# Fitting a nanobody to a DUF861 protein

The surface this nanobody covers is a set of strands and adjoining loops, where prolines and hydrophobic side chains lie beside glutamates. It belongs to a DUF861 domain-containing protein from Actinomycetota.

Target sequence: MPLTVAGITVTDPLGISLEVIGPKPNTLAGAPVESAHEIYAEGRLAIGVWEVTPGSFTTVKNGVSELMHFIAGSGTIVGNDGTTTLIAPGVVLITPDGWSGTWHVSETVRKVYAIVATG

Starting nanobody: QVQLVESGGGLVQAGGSLRLSCAASGATLSNFIMTWFRQAPGKEREFVAAVRWSSGSTTYLPSVKGRFTISRDNAKNTVYLQMSSLKPEDTAVYYCGGRDTPSLLALIKSVYWGQGTQVTVSS

Folding the sequences together gives this model.
């Protein structure tokens, strides 16, 4: 028999229940709280659904790169390289290792994410 | 292994006070953000207060600011929530949470929760 592994399907990423993580570590304004559900986390790869409530905070990608597919919410992400991303359903943002910037969340943001360790 | 144990919940009359404790074991908390969340029946878990262990910096849910105080005792490895001017809407199970310096590859694994302690505020 051929060796295979099961695929993983998430049919309702907008509706999946998330586990609360806590307040964002580097908060500038408000009290943003992040929650997530890890779908797949093996080796150098983590994939899941994530939310953050309104507020502003900084982030740094150190030793990882991230693909973010926004599926709900609104706000902006301002890279320290000077670029601005408008958060809206359907937007994809890729933050390579070494990226840093600031989020300004207006309405609770939900994303599907993939994070890869780089090294 | 990090373990968090809450205590101090109970029944209290509106306008009263209660002090919750959360004793931590199994880790040095120096890089942790310690939190209180609460969950009332039929509602989602709600952030109440947080303290960054290293700095003592605090953040509060606006509706509890001025009534609740989060604090820490480094010698006892314990976080407190002093609740005063309690209202019936504060009735909930209160959960202590702890978050170590996050690894992006293991977001959930860096978060620890206690079992919860019931707070009931009668009118």
């Amino acid at each position: 028999m051929p060796l295979t592994v099961a695929g993983i399907t998430v049919t309702d990423p907008l509706g999946i229940s998330l586990e609360v993580i806590g307040p964002k570590p580097n908060t500038l304004a408000g009290a943003p709280v992040e929650s997530a559900h890890e779908i797949y986390a093996e080796g150098r790869l983590a994939i899941g659904v994530w939310e953050v409530t309104p507020g502003s905070f900084t982030t740094v990608k150190n030793g990882v790169s991230e693909l973010m597919h926004f599926i709900a919410g609104s706000g902006t992400i301002v890279g320290n390289d000077g670029t601005t991303t408008l958060i809206a359903p359907g937007v994809v943002l890729i933050t390579p290792d070494g990226w840093s910037g600031t989020w300004h969340v207006s309405e609770t943001v939900r994303k599907v994410y993939a994070i890869v360790a780089t090294g | 292994q990090v373990q968090l144990v809450e205590s101090g919940g109970g029944l209290v009359q509106a306008g009263g006070s209660l002090r919750l404790s959360c004793a931590a074991s199994g880790a040095t908390l120096s890089n942790f953000i310690m939190t209180w969340f609460r969950q009332a029946p039929g509602k989602e878990r709600e952030f109440v207060a947080a303290v960054r262990w290293s700095s003592g910096s605090t953040t509060y849910l606006p509706s509890v600011k001025g009534r609740f105080t989060i604090s820490r005792d480094n010698a006892k490895n314990t976080v407190y929530l002093q609740m005063s001017s309690l209202k019936p809407e504060d009735t909930a199970v209160y959960y202590c949470g702890g978050r170590d310096t996050p690894s992006l590859l293991a977001l959930i694994k860096s978060v620890y929760w206690g079992q919860g302690t019931q707070v009931t505020v009668s009118s």

Residues are numbered sequentially along each chain, not by an antibody scheme. The nanobody's framework rests on target Val20, Pro23 and Val33. Of its three binding loops, CDR1 meets target Pro23 and Pro25, CDR2 lies close by, and CDR3 spreads over Ile21, Glu34, Glu38 and Ile115.

All structures and binding changes here are computed, not measured, and reflect how a structure prediction model rates each variant's interface. Each trial makes one swap in the template, the best nanobody so far, and is compared with it.

## CDR2 and the CDR3 contacts

What does T59F do in CDR2?

Prediction: The modelled interaction gets weaker. Binder Thr59 only grazes target Ala31. Phenylalanine adds bulk and removes a hydroxyl, but the variant cannot be placed reliably, so contacts do not explain the loss.

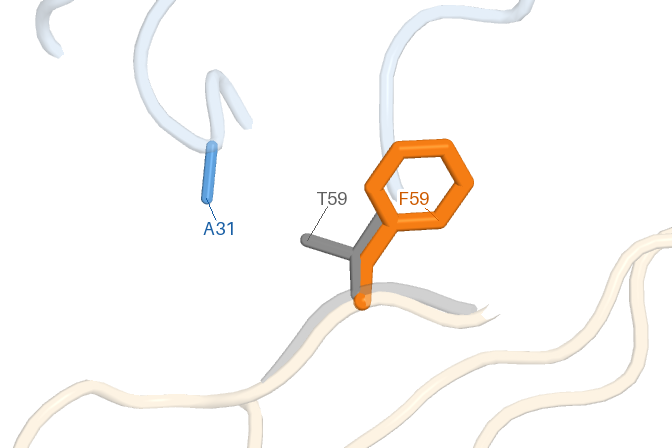
T59F laid onto the earlier pose near target Ala31, with the old side chain gray, the new one orange and the target blue. Each close-up shows one of several predicted models, with close polar atoms joined by dashes; the text goes by what most predictions agree on, which may be fewer bonds.

Can R99K supply CDR3's positive charge with a different side chain?

Prediction: Lysine weakens the modelled interaction. Binder Arg99 lies against target Ile21 and Pro25, hydrogen-bonds to the Pro23 backbone and forms a salt bridge with Glu34. The variant's pose is uncertain, but lysine's single amino group may be unable to serve both polar partners.

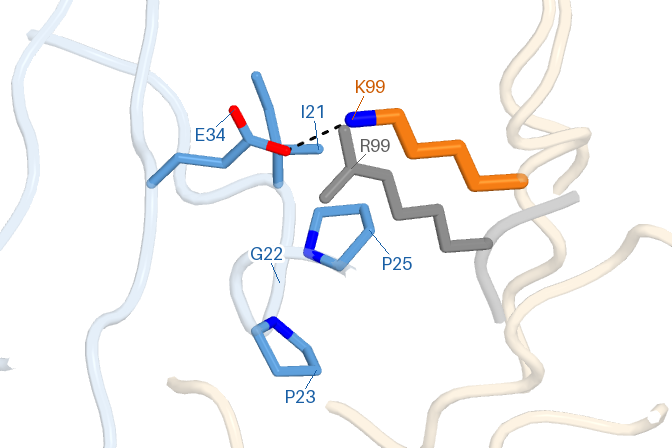
R99K with target Ile21, Pro23, Pro25 and Glu34.

How does V111I fare near the end of CDR3?

Prediction: The modelled interaction comes out weaker. Binder Val111 sits against target Ile21. Isoleucine's extra carbon might crowd that contact, though there is no dependable pose to confirm it.

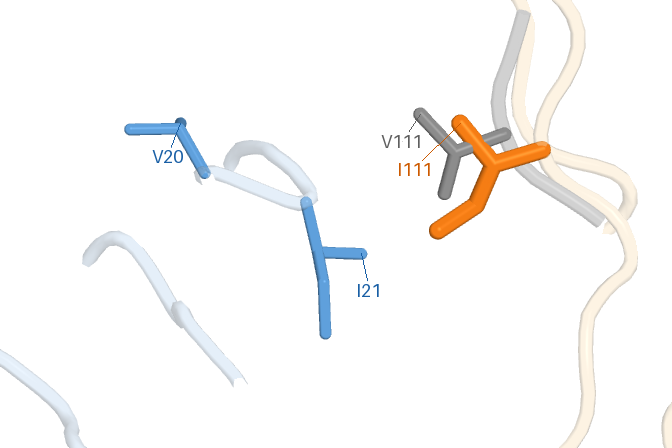
V111I beside target Val20 and Ile21.

What happens when L105H puts a polar ring in CDR3?

Prediction: The swap gives a weaker modelled interaction. Binder Leu105 nestles against target Leu45 and Ile115. Where histidine settles is unclear, but it probably suits these greasy neighbours less well.

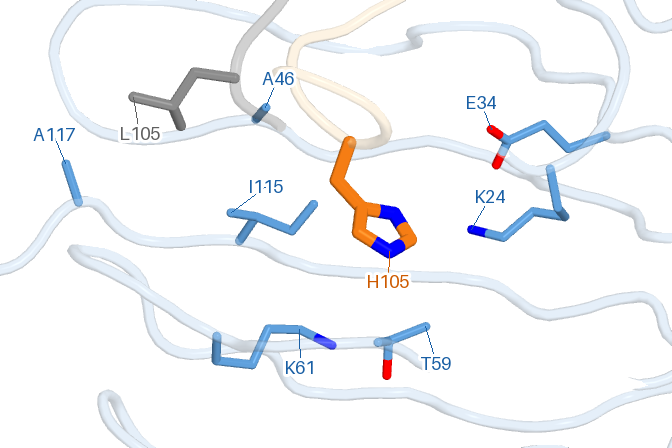
L105H laid onto the earlier pose, with target Ala46, Ile115 and Ala117.

And L105Q, with a flexible amide at the same position?

Prediction: The modelled interaction weakens here too. No trustworthy pose emerges, but the two polar replacements together suggest that the patch at target Leu45 and Ile115 prefers a hydrocarbon. The starting nanobody remains the template.

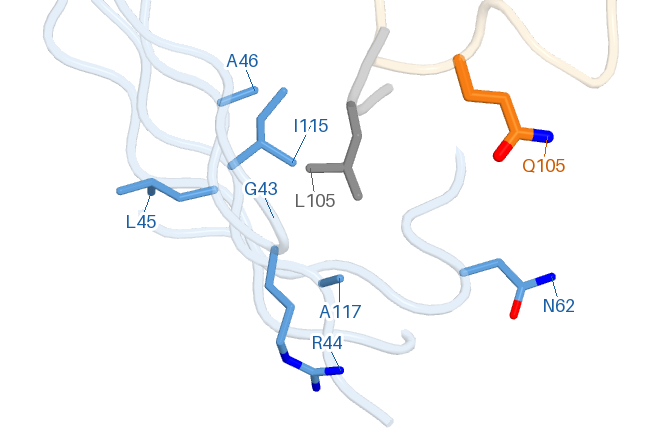
L105Q laid onto the earlier pose, with target Arg44, Leu45 and Ile115.

## Around the target's Pro23 and Pro25

What does R52W bring to CDR2?

Prediction: The modelled interaction gets stronger. Binder Arg52 only brushes target Pro25 and Asn26, whereas Trp52 rests on Pro23 and hydrogen-bonds to the Pro25 backbone. Tryptophan likely suits this spot because it offers both a flat face for a proline ring and a hydrogen-bond donor. R52W joins the template.

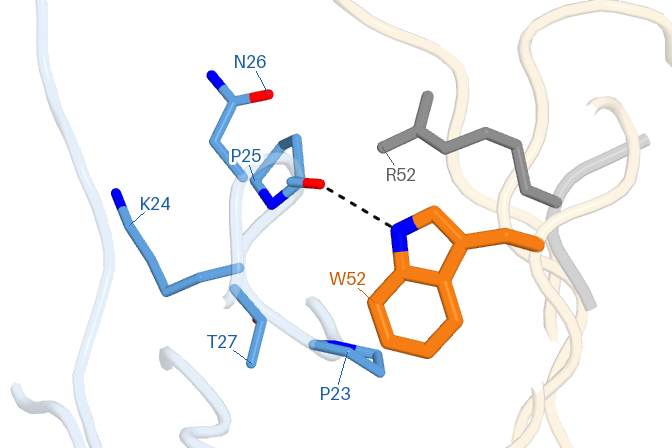
R52W with target Pro23, Pro25 and Asn26.

How does the template take R99L, a hydrophobic swap in CDR3?

Prediction: The modelled interaction becomes much weaker. Leucine can reproduce neither binder Arg99's salt bridge to target Glu34 nor its hydrogen bond to the Pro23 backbone. That is a plausible cause, although the variant's placement is unresolved.

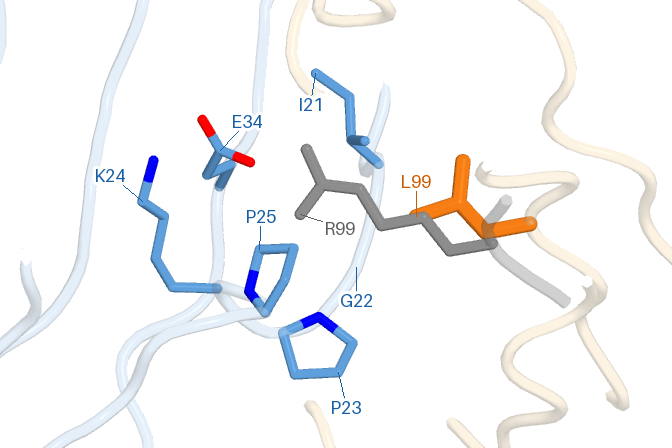
R99L with target Ile21, Pro23, Pro25 and Glu34.

What if I33S places a small polar residue in CDR1?

Prediction: A large weakening of the modelled interaction follows. Binder Ile33 touches both Pro23 and Pro25 of the target. The model cannot settle on a pose, but serine would presumably leave those rings less covered.

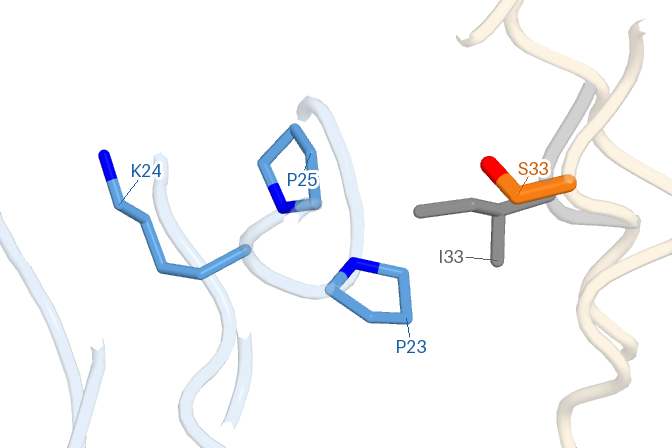
I33S laid onto the earlier pose, with target Pro23, Lys24 and Pro25.

## Along the target strand from Glu19 to Pro23

What comes of an aromatic ring in CDR3, through L107F?

Prediction: The modelled interaction is weaker. Binder Leu107 contacts target Ile21, and Phe107 keeps that contact while reaching Tyr113 and Ile115. Meanwhile binder Leu104 loses its hold on Ile115, so the ring may gain its contacts by displacing a neighbour.

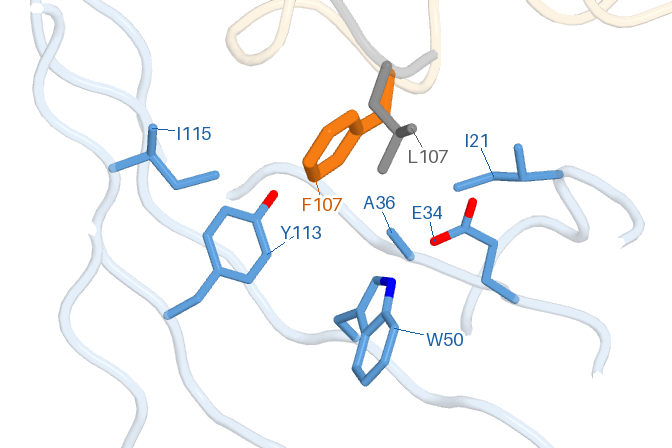
L107F with target Ile21, Tyr113 and Ile115.

What does lengthening a CDR2 side chain with A50M do?

Prediction: It makes the modelled interaction far weaker. Binder Ala50 is just within reach of target Pro23. Light contact need not mean spare room, and methionine may simply not fit, though the variant's geometry is uncertain.

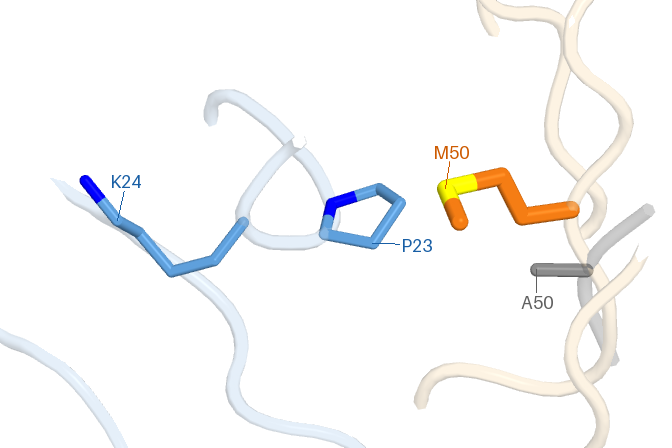
A50M beside target Pro23 and Lys24.

How does a short, branched side chain serve in CDR3, with R99V?

Prediction: The modelled interaction weakens sharply. Valine has nothing polar to offer target Glu34 or the Pro23 backbone, and no reliable pose results. Taken with lysine and leucine, this suggests that binder position 99 needs arginine's combination of reach, charge and hydrogen bonding.

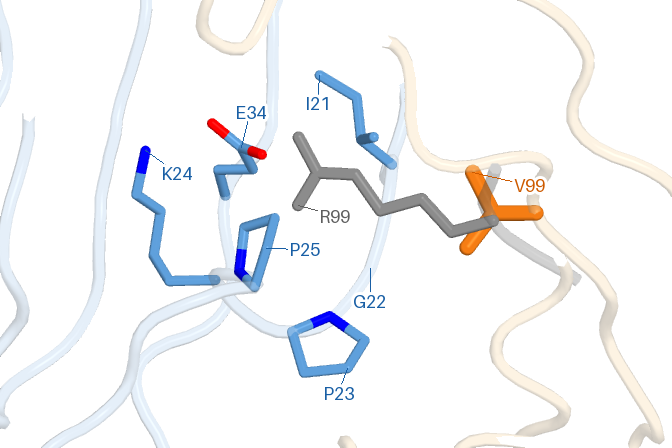
R99V with target Ile21, Pro23, Pro25 and Glu34.

Does I108L, which only moves a branch point in CDR3, matter?

Prediction: The modelled interaction strengthens. In the template, binder Ile108 leans on target Glu38, while Leu108 lies against Glu19 and Ile21. Elsewhere, binder Trp52 picks up target Thr27 and binder Pro102 meets target Pro25. Size is unchanged, so shape is the likely reason. The template now carries R52W+I108L.

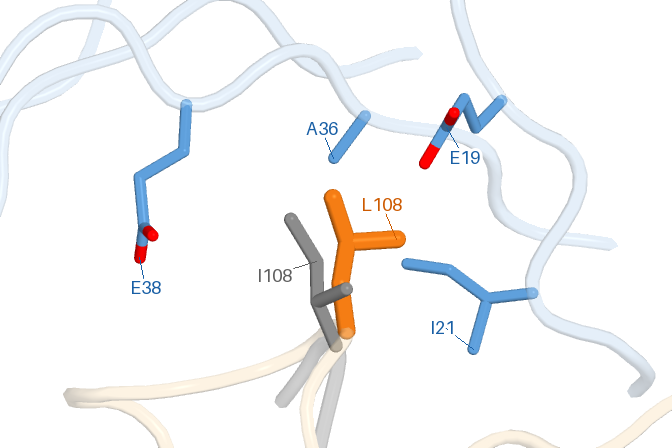
I108L with target Glu19, Ile21, Ala36 and Glu38.

## CDR1 and CDR2 over the prolines

What about I33M, which keeps this CDR1 position hydrophobic?

Prediction: The modelled interaction is much weaker. Binder Met33 touches target Gly22 and Pro23 instead of Pro23 and Pro25. Binder Trp52 loses its backbone hydrogen bond, and binder Thr35 and Phe47 part from target Pro23 and Ala31, respectively. New contacts from binder Phe37 to target Gly22 and binder Leu105 to target Arg44 apparently do not compensate.

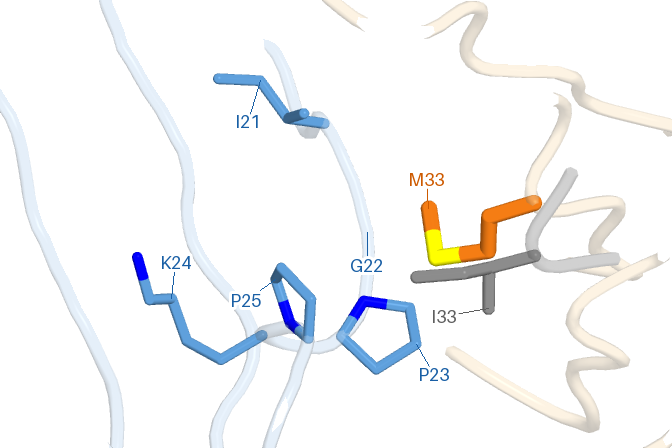
I33M with target Gly22, Pro23 and Pro25.

How does CDR2 respond to a negative charge, from A50E?

Prediction: The swap greatly weakens the modelled interaction. Target Pro23, which binder Ala50 skims, offers no countercharge. The pose is unclear, but since neutral methionine also fares badly, size may be the shared problem.

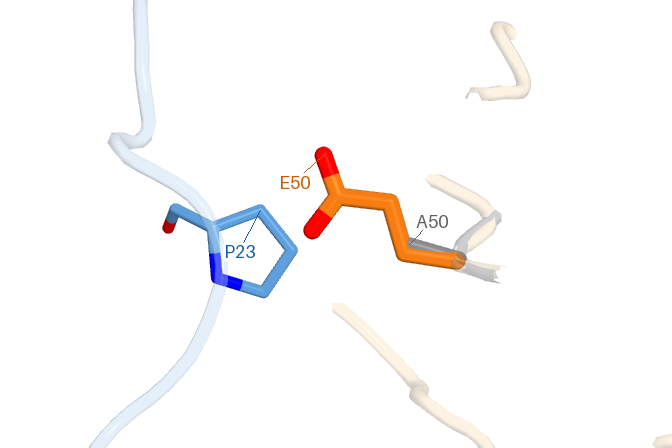
A50E laid onto the earlier pose beside target Pro23.

What follows when I33P gives CDR1 a proline of its own?

Prediction: The result is a far weaker modelled interaction. Proline restricts the backbone and lacks the reach with which binder Ile33 spans target Pro23 and Pro25. Either could matter, and without a credible pose they cannot be separated.

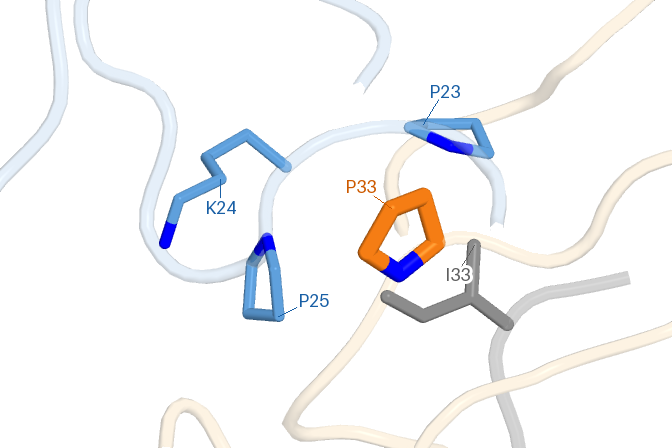
I33P with target Pro23, Lys24 and Pro25.

## CDR3 beside the target's Glu38

What does A106R do by adding a long, positive side chain to CDR3?

Prediction: The modelled interaction grows stronger. Binder Ala106 hardly reaches target Glu38, whereas Arg106 lies along Glu38 and Ala41 and forms a salt bridge with the glutamate. That pairing probably helps, though nearby contacts shift too. Binder Leu104 trades target Ile115 for Asn62, and binder Leu105 gains target Arg44 and Ala46. Binder Leu107 leaves target Ile21, and binder Arg99 sits less snugly on target Glu34 while keeping its salt bridge. A106R is kept.

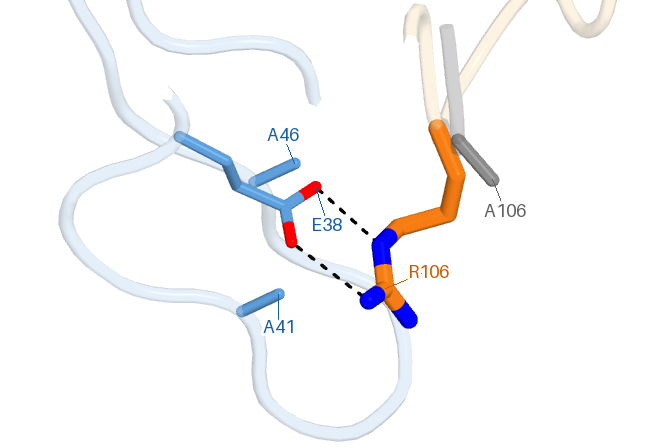
A106R with target Glu38, Ala41 and Ala46.

## The whole interface

The best design overall is R52W+A106R+I108L. Its modelled interaction is far stronger than the starting nanobody's, and its interface is predicted with confidence.

Final nanobody: QVQLVESGGGLVQAGGSLRLSCAASGATLSNFIMTWFRQAPGKEREFVAAVWWSSGSTTYLPSVKGRFTISRDNAKNTVYLQMSSLKPEDTAVYYCGGRDTPSLLRLLKSVYWGQGTQVTVSS

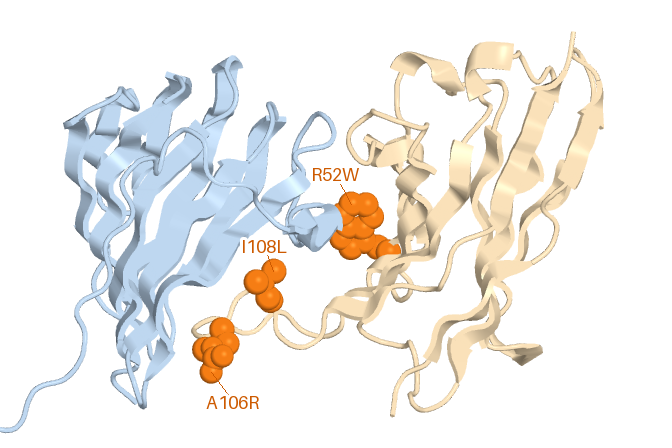
The final complex, with the target pale blue, the binder pale orange and the side chains of R52W+A106R+I108L as orange spheres.

At the target's Pro23 and Pro25, the predictions favor a closely fitted cover from the binder: branched Ile33, small Ala50 and aromatic Trp52 with its hydrogen bond to the target backbone. At the glutamates they favor arginines, with binder Arg99 facing target Glu34 and binder Arg106 facing target Glu38.

Elsewhere in CDR3 they favor aliphatic side chains of the right shape: Leu105 and Leu107 around target Ile115, and Leu108 and Val111 on target Ile21. The binder's framework residues Phe37, Phe47 and Trp113 also line the interface, though no trial tests them.

The predictions argue against replacing binder Arg99 even with lysine, putting long side chains at 50, making 105 polar, or placing phenylalanine at 59 or 107. They also caution against treating hydrophobic residues as interchangeable, since even conservative swaps at 33, 108 and 111 change the modelled interaction.